Interviewer: We start with an antibody Fv against a DUF721 domain-containing protein from Actinomycetota.

The target sequence is: MKEIEDIGSIIDLVVARMDINTKLKTSGIFNHWEEIVGKEIAKRSRPDKLVHKILYISVSTSTWANELSLMSEKLIKNINSFAGEEIVGSLRFKADL

The starting design is: VH: QVQLQESGPGLVKPSETLSLTCTVSGFSLSNYAMHWVRQAPGKGLEWLGVIYVSGGTYYNTPFTSRLTISVDTSKNQFSLKLSSVTAADTAVYYCARQDYALFDHWGQGTLVTVSS VL: EIVLTQSPDFQSVTPKEKVTITCRASQSVSKNLHWYQQKPDQSPKLLIKHASTLQSGIPSRFSGSGSGTDFTLTINSLEAEDAATYYCQQGRTLPFTFGQGTKLEIK

Here is the predicted structure of the unmutated complex.
């Protein structure tokens, strides 16, 4: 490894700690999806992944993708309030269920 | 192992500012949103507000003009200031840790009496 | 704001009896409804989370049910130590809110 190995190790520890916290909160959101979005939305959607504050959501139809897109700010607020952290900045919907 | 402890003056004069500190241990304030909840004698629980790990806050509507919640992660502390107090602000004040959207750990509570 | 209404406000109960406490939300909270126990001169303690999940360390005589707007806390065989005030809390939307509380006493 190079001359910056000590600094790199400290950064890696900080990044690993942040990754673990984000993964736990992401898992919490996925495991409690119906609780967050409600029964009707949960029947027609499923969270897929969270990457750099973008939550990807699979939905059953393009119509549902459009409906949920109109509600994005409310959904983001409810997701982040549930997590107790602003881990989601935007949503992306895919009609692939 | 997770502990929360409220501290501050037990007596505050009307029109002054109520100031409380919650000291935490066994977890990092950088990972949890923290809340203040109060309970007037013989009454139910009243949610006051939250501070998020980002430093953002949200205050219950009746308190938006009087309440300030802040955090000092280097001291493992977060605090509450409630200005212009009256006898109606007499209560036991609790700090609480958010897990999901619930409160998994609470402090012991501290009684604050507003009296001249 | 979501209002939670508990019923009854007060109940005097014989030990070993089954106790049911209800919480009704003014709008759907899905399963984002949690129950706390508060004994005299103590802070609240989490009992039930996510409507029906028992918190670690809580006796199995406690259970919760419901979704949407109607929720129930059940104590299947009341013990003397269960004399306390019980609160429901919703975390679906800010501001978080509590029910007014249900006080249980032992006859």
């Amino acid at each position: 490894m190079k001359e910056i190995e000590d600094i790199g190790s400290i950064i890696d520890l900080v990044v690993a700690r942040m990754d673990i916290n984000t993964k736990l909160k992401t898992s919490g959101i996925f495991n409690h999806w119906e609780e967050i979005v409600g029964k009707e939305i949960a029947k027609r959607s499923r969270p897929d992944k969270l990457v750099h504050k973008i939550l990807y959501i699979s939905v059953s139809t393009s119509t549902w993708a459009n409906e949920l897109s109109l509600m994005s700010e409310k959904l983001i607020k409810n997701i982040n309030s549930f997590a107790g952290e602003e881990i989601v900045g935007s949503l992306r919907f895919k009609a692939d269920l | 192992q997770v502990q929360l402890q409220e501290s501050g003056p037990g007596l505050v004069k009307p029109s002054e500012t109520l100031s409380l500190t919650c000291t935490v241990s066994g977890f990092s304030l950088s990972n949890y949103a923290m809340h203040w909840v109060r309970q007037a004698p013989g009454k139910g629980l009243e949610w006051l507000g939250v501070i998020y790990v980002s430093g953002g806050t949200y205050y219950n509507t009746p308190f938006t003009s009087r309440l300030t919640i802040s955090v000092d992660t280097s001291k493992n502390q977060f605090s509450l200031k409630l200005s212009s107090v009256t006898a109606a602000d007499t209560a036991v004040y609790y700090c609480a840790r958010q897990d999901y959207a619930l409160f998994d750990h609470w402090g012991q509570g501290t009684l604050v009496t507003v009296s001249s | 704001e979501i209002v939670l209404t508990q019923s009854p406000d007060f109940q005097s109960v014989t030990p070993k009896e089954k106790v049911t406490i209800t919480c009704r939300a003014s709008q759907s909270v899905s399963k984002n409804l949690h129950w706390y126990q508060q004994k005299p001169d103590q802070s609240p303690k989490l009992l039930i989370k996510h409507a029906s999940t028992l918190q670690s360390g809580i006796p199995s005589r406690f259970s919760g049910s419901g979704s949407g707007t109607d929720f129930t806390l059940t104590i299947n065989s009341l013990e003397a130590e269960d004399a306390a005030t019980y609160y429901c809390q919703q975390g679906r939307t800010l501001p978080f809110t509590f029910g007014q509380g249900t006080k249980l006493e032992i006859k």

How does it sit?

Designer: With each chain numbered sequentially, the heavy-chain loops cover target S81 and F82 in a helix and G84 and E85 in the following loop, and also reach target N21, K25, G28 and H32. The light-chain loops gather around target E34, E35 and I36. All structures and outcomes here are computed rather than measured, with changes in binding reflecting how a structure predictor judges each variant's interface.

Interviewer: With that design as the template, what does light-chain R92T do?

Designer: The arginine, in CDR-L3, hydrogen-bonds to the backbone of target I36. Threonine is predicted to destabilize the complex greatly. No reliable arrangement emerges, but the shorter side chain probably cannot reach that backbone.

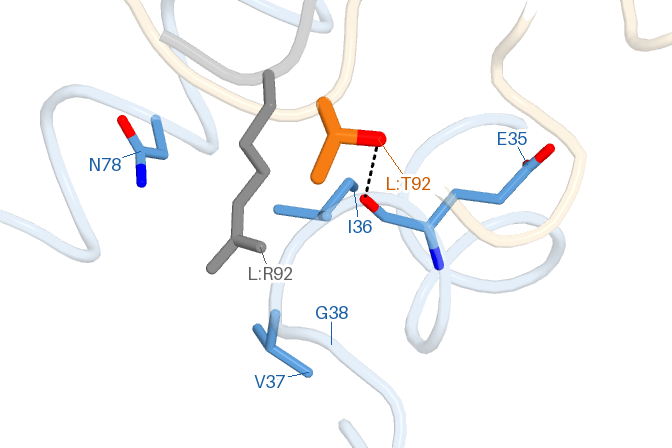
Light-chain R92T near target I36 and V37, with the old side chain gray, the new one orange and target residues blue. In every panel, a dashed line is a polar contact in that particular model; only those that persist from model to model count as bonds in the text.

Interviewer: What about heavy-chain S54H?

Designer: This CDR-H2 serine only grazes target E86. The prediction is a much less stable complex, with no dependable placement of the antibody. Perhaps the ring needs more room than this spot offers.

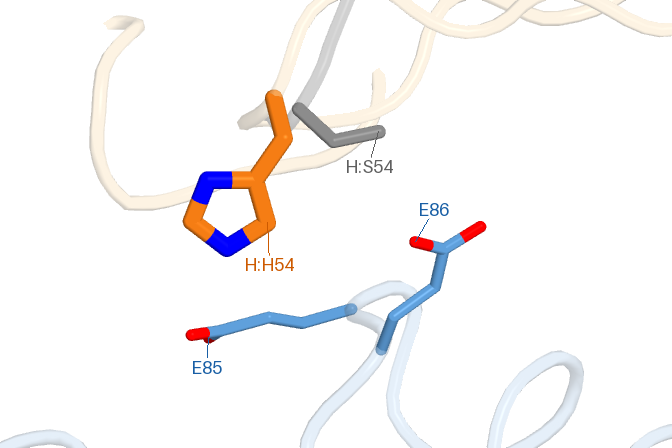
Heavy-chain S54H, laid onto the template's pose, near target E85 and E86.

Interviewer: And its neighbor, heavy-chain V53S?

Designer: The valine rests against target E85. Serine is predicted to stabilize the complex, and this variant becomes the template. It hardly meets E85, while heavy-chain A33 gains a backbone-to-backbone hydrogen bond with target G84. Removing a greasy, branched group from beside the glutamate may let the two backbones settle together.

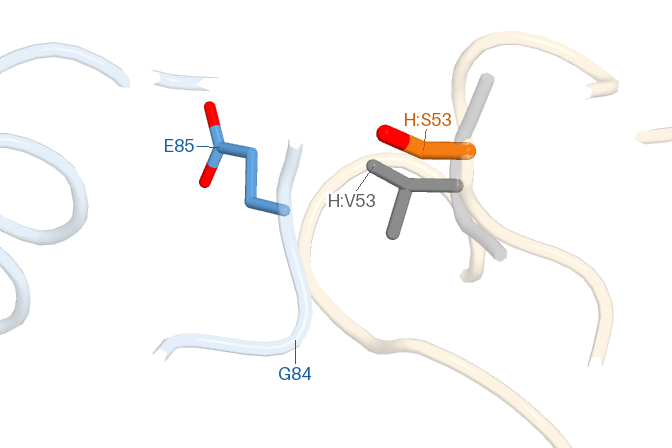
Heavy-chain V53S beside target G84 and E85.

Interviewer: How does heavy-chain Q98W fare?

Designer: The glutamine, in CDR-H3, hydrogen-bonds to the backbone of target S81. Severe destabilization is predicted, and the binding geometry becomes uncertain. A rigid indole likely cannot reproduce the bond made by a flexible amide.

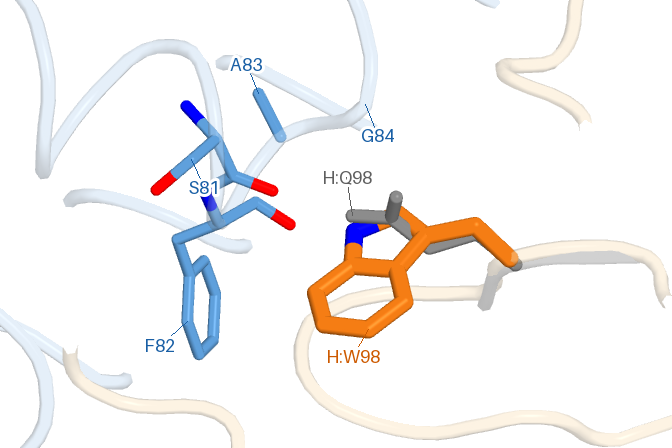
Heavy-chain Q98W, overlaid on the template's pose, near target S81 and F82.

Interviewer: What happens with heavy-chain Y100T?

Designer: In the template, this CDR-H3 tyrosine lies against target H32 and F82. The replacement is predicted to destabilize the complex. Threonine keeps only F82. Heavy-chain A101 gains a backbone hydrogen bond to that residue, light-chain H50 also touches it, and light-chain K31 meets target E35. These additions apparently do not make up for a ring broad enough to span two target residues.

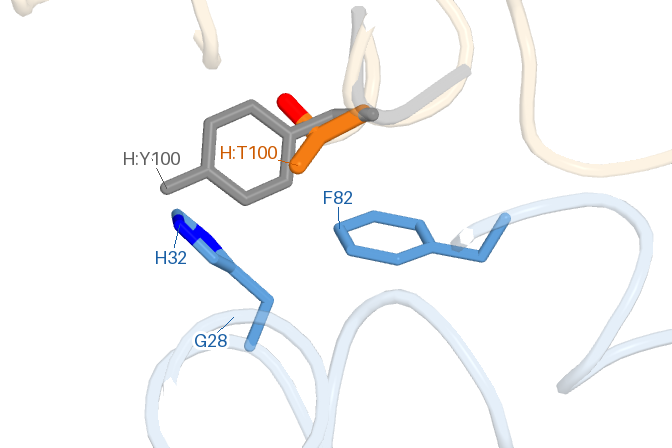
Heavy-chain Y100T with target G28, H32 and F82.

Interviewer: And heavy-chain Y32N?

Designer: This CDR-H1 tyrosine just brushes target K25 and G84. Predicted stability is about unchanged, so the template stays. Asparagine makes no persistent target contact, which suggests that this ring contributes little.

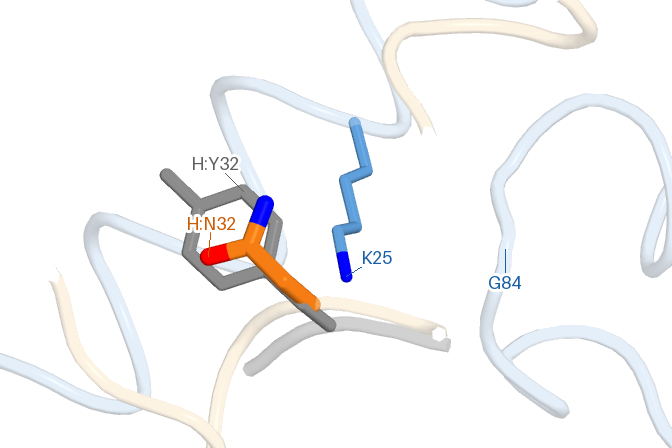
Heavy-chain Y32N near target K25 and G84.

Interviewer: The next step is light-chain N32H. What does it do?

Designer: The asparagine, in CDR-L1, sits against target E35. Histidine is predicted to destabilize the complex sharply. Its contacts cannot be read with confidence, though the ring may be too bulky for the space beside the glutamate.

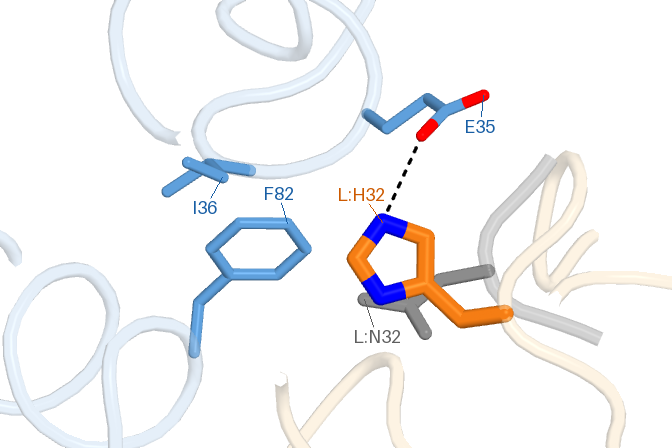
Light-chain N32H with target E35, I36 and F82.

Interviewer: What about heavy-chain Y52V?

Designer: This CDR-H2 tyrosine lies on target G84. With valine, the modelled complex is far less stable and has no well-defined arrangement. Glycine leaves its backbone exposed to a flat ring, and a short, branched side chain probably cannot cover it.

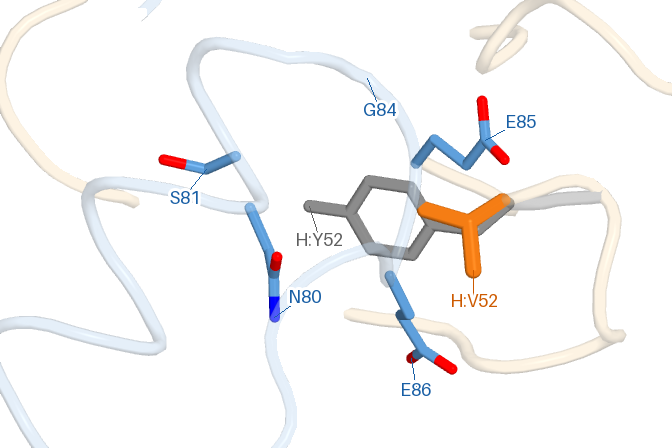
Heavy-chain Y52V, laid onto the template's pose, near target G84 and E85.

Interviewer: How about heavy-chain Q98N?

Designer: This shortens the glutamine that bonds to the target S81 backbone by one carbon. It is predicted to destabilize the complex heavily, leaving the docking unresolved. Since the amide is retained, reach seems to matter as well as chemistry.

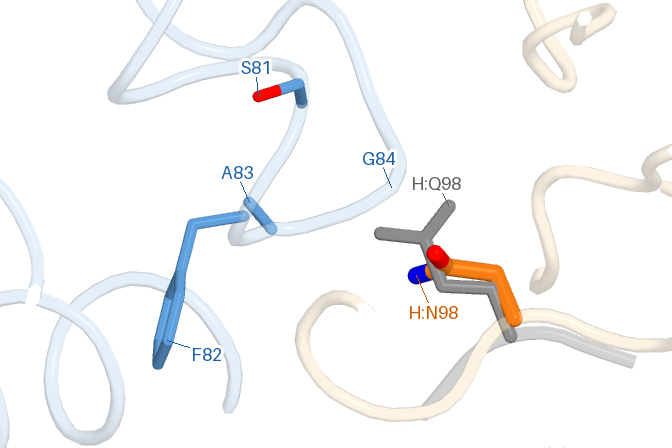
Heavy-chain Q98N beside target S81 through G84.

Interviewer: And heavy-chain Y52K?

Designer: Again the ring over target G84 is removed. A large loss of stability is predicted, with no trustworthy structure. Lysine might seem suited to the nearby target E85 and E86, but charge apparently cannot substitute for a flat packing surface.

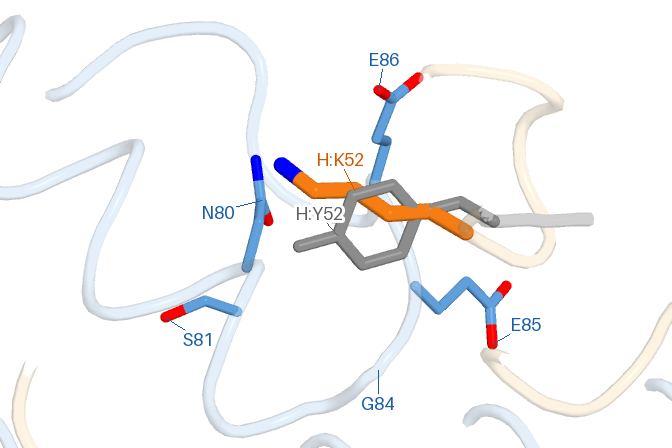
Heavy-chain Y52K, overlaid on the template's pose, with target G84, E85 and E86.

Interviewer: What does light-chain H50D do?

Designer: This CDR-L2 histidine touches target H32 and E35 and hydrogen-bonds to the latter. Aspartate is predicted to destabilize the complex strongly. No clear binding mode remains, plausibly because a hydrogen-bond partner of the glutamate becomes a charge that repels it.

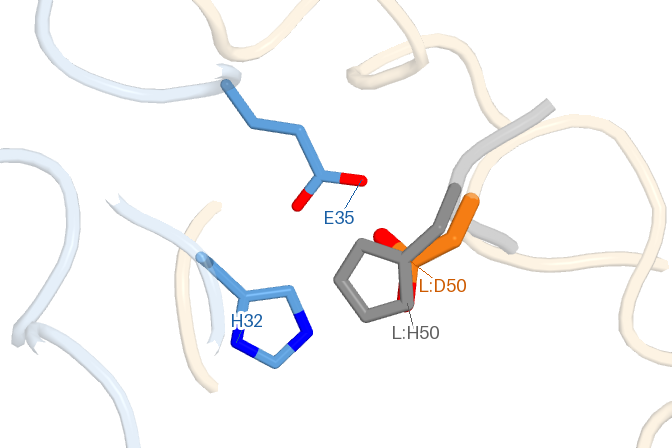
Light-chain H50D beside target H32 and E35.

Interviewer: What of heavy-chain Q98Y?

Designer: The glutamine's bond to the target S81 backbone is again at stake. Predicted stability falls steeply, and the antibody's position is uncertain. With tryptophan, asparagine and tyrosine all faring alike, the site appears to need glutamine's particular length and slim polar tip.

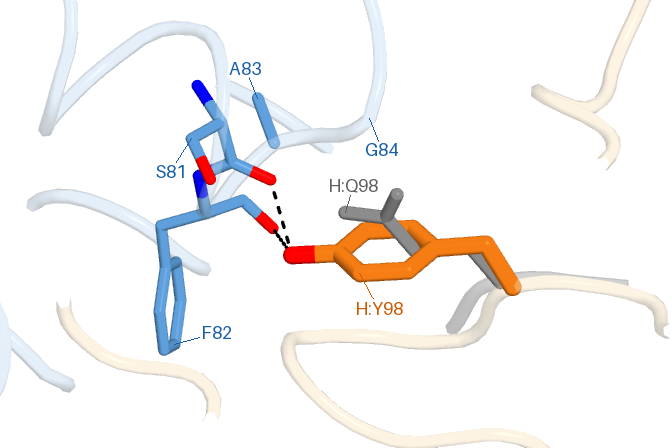
Heavy-chain Q98Y near target S81 and F82.

Interviewer: And heavy-chain N31L?

Designer: This CDR-H1 asparagine leans on target N21, and its backbone hydrogen-bonds to target K25. The replacement is predicted to leave stability essentially as it is, and is not carried forward. Leucine keeps both contacts, probably because it is similar in size and the bond needs no particular side chain.

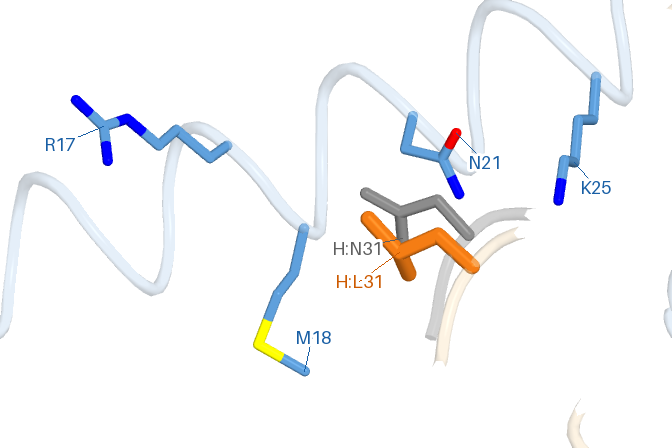
Heavy-chain N31L with target N21 and K25.

Interviewer: How does heavy-chain Y52N compare with the template?

Designer: Here a small amide replaces the tyrosine covering target G84. It is predicted to destabilize the complex greatly, and no credible fit emerges. Hydrophobic, charged and polar replacements all fall short, pointing to the ring as their shared loss.

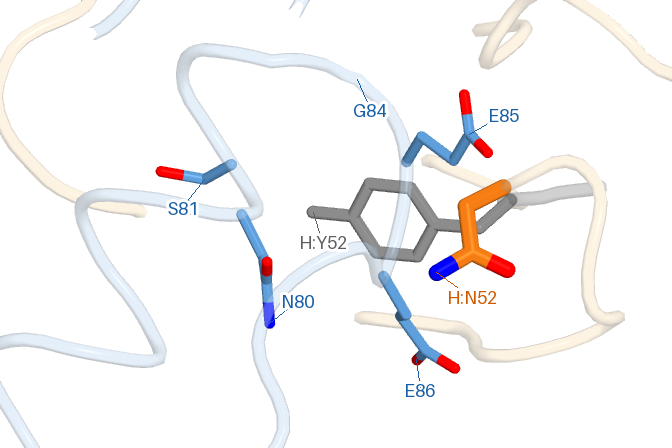
Heavy-chain Y52N, laid onto the template's pose, near target S81 and G84.

Interviewer: What about light-chain T93D?

Designer: The threonine, in CDR-L3, makes only glancing contact with target N78. Aspartate is predicted to stabilize the complex and joins heavy-chain V53S in the template. It forms a salt bridge with target K74 and a hydrogen bond to N78. Those seem to outweigh the hydrogen bonds lost from heavy-chain A33 to target G84 and from light-chain R92 to the backbone of target I36 and V37.

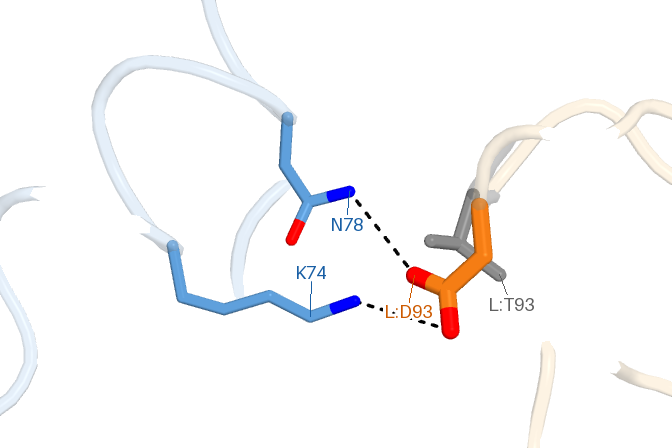
Light-chain T93D beside target K74 and N78.

Interviewer: And light-chain N32I?

Designer: The asparagine still rests on target E35. A less stable complex is predicted. Isoleucine touches target E35 and F82, while heavy-chain Y52 and Y100 pick up target E86 and G28, respectively. However, light-chain H50 loses both its packing and its bond with E35, and heavy-chain N31 leaves target N21. A hydrophobic neighbor may disturb the glutamate's polar surroundings.

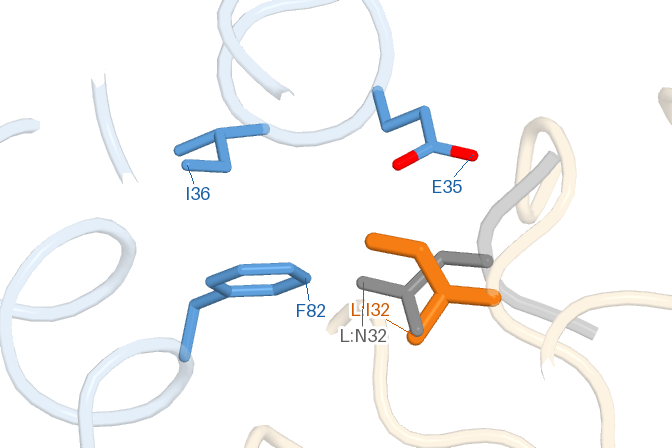
Light-chain N32I with target E35, I36 and F82.

Interviewer: What happens with light-chain N32S?

Designer: The same asparagine against target E35 gives way to serine. This is predicted to stabilize the complex, so the template takes it on. Serine keeps the contact and adds a hydrogen bond to E35. Light-chain R92 regains its bond to target I36 and heavy-chain Y100 meets target G28, though heavy-chain Y58 leaves target K77. A small hydroxyl likely suits the carboxylate where histidine crowds it and isoleucine cannot bond.

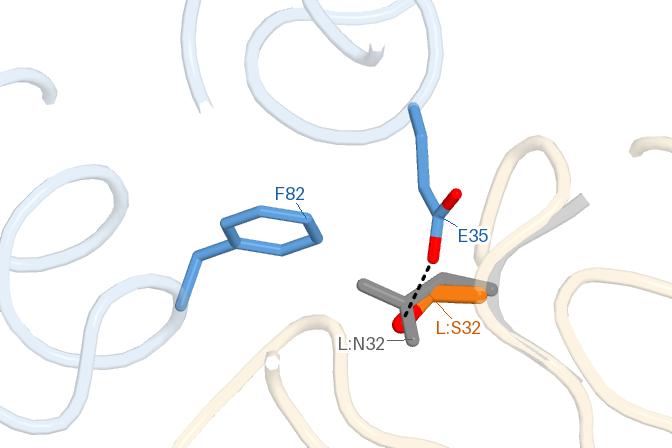
Light-chain N32S beside target E35 and F82.

Interviewer: And light-chain S30D?

Designer: This CDR-L1 serine hydrogen-bonds to the backbone of target E34 and touches E35. The prediction is that aspartate destabilizes the complex. It contacts both glutamates but loses the bond and puts a negative charge close to E34. That probably costs more than heavy-chain Y58 and light-chain L94 recover through new contacts with target K77.

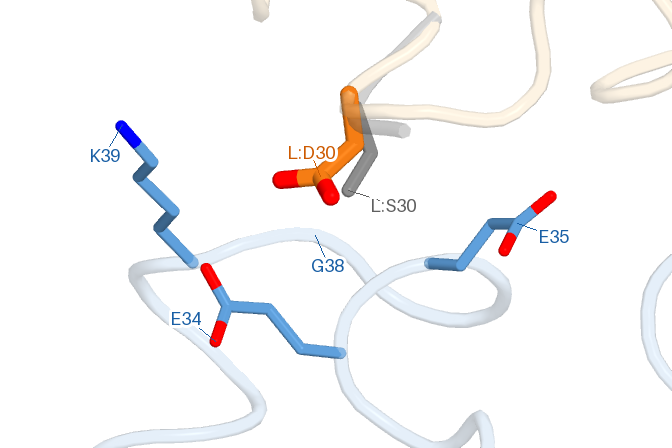
Light-chain S30D near target E34 and E35.

Interviewer: Which design ranks highest overall?

Designer: The one combining heavy-chain V53S with light-chain N32S/T93D. Its complex is predicted to be far more stable than the starting one, and its interface is modelled with confidence.

Its sequence is: VH: QVQLQESGPGLVKPSETLSLTCTVSGFSLSNYAMHWVRQAPGKGLEWLGVIYSSGGTYYNTPFTSRLTISVDTSKNQFSLKLSSVTAADTAVYYCARQDYALFDHWGQGTLVTVSS VL: EIVLTQSPDFQSVTPKEKVTITCRASQSVSKSLHWYQQKPDQSPKLLIKHASTLQSGIPSRFSGSGSGTDFTLTINSLEAEDAATYYCQQGRDLPFTFGQGTKLEIK

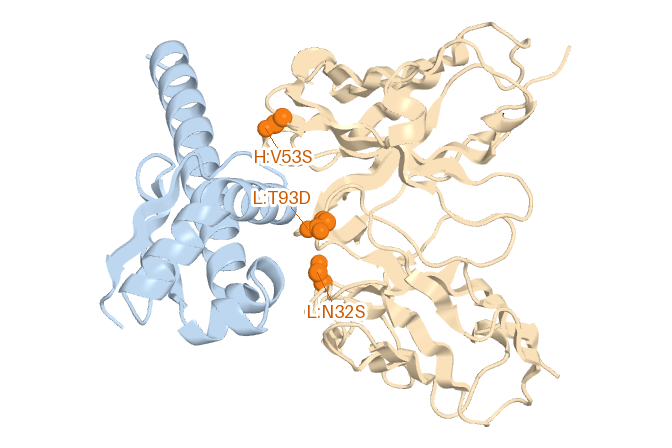
The whole final complex, target pale blue and binder pale orange, with heavy-chain V53S and light-chain N32S/T93D as orange spheres.

Interviewer: So what does this target want from a binder?

Designer: Around target S81 to G84, the predictions favor glutamine at heavy-chain 98 to reach the backbone, tyrosine at heavy-chain 52 to cover the glycine, and tyrosine at heavy-chain 100 to bridge target F82 and H32. Small serines suit heavy-chain 53 and 54, whereas heavy-chain 31 and 32 each tolerate the one replacement tried.

Around target E34 to I36, they favor hydrogen-bond donors: serines at light-chain 30 and 32, histidine at light-chain 50 and a long arginine at light-chain 92. Charge preference is local, with aspartate favored at light-chain 93, facing target K74, but disfavored at light-chain 30 and 50, facing glutamates. The predictions also argue against bulky or hydrophobic side chains at light-chain 32, resizing heavy-chain Q98, and giving up the rings of heavy-chain Y52 and Y100.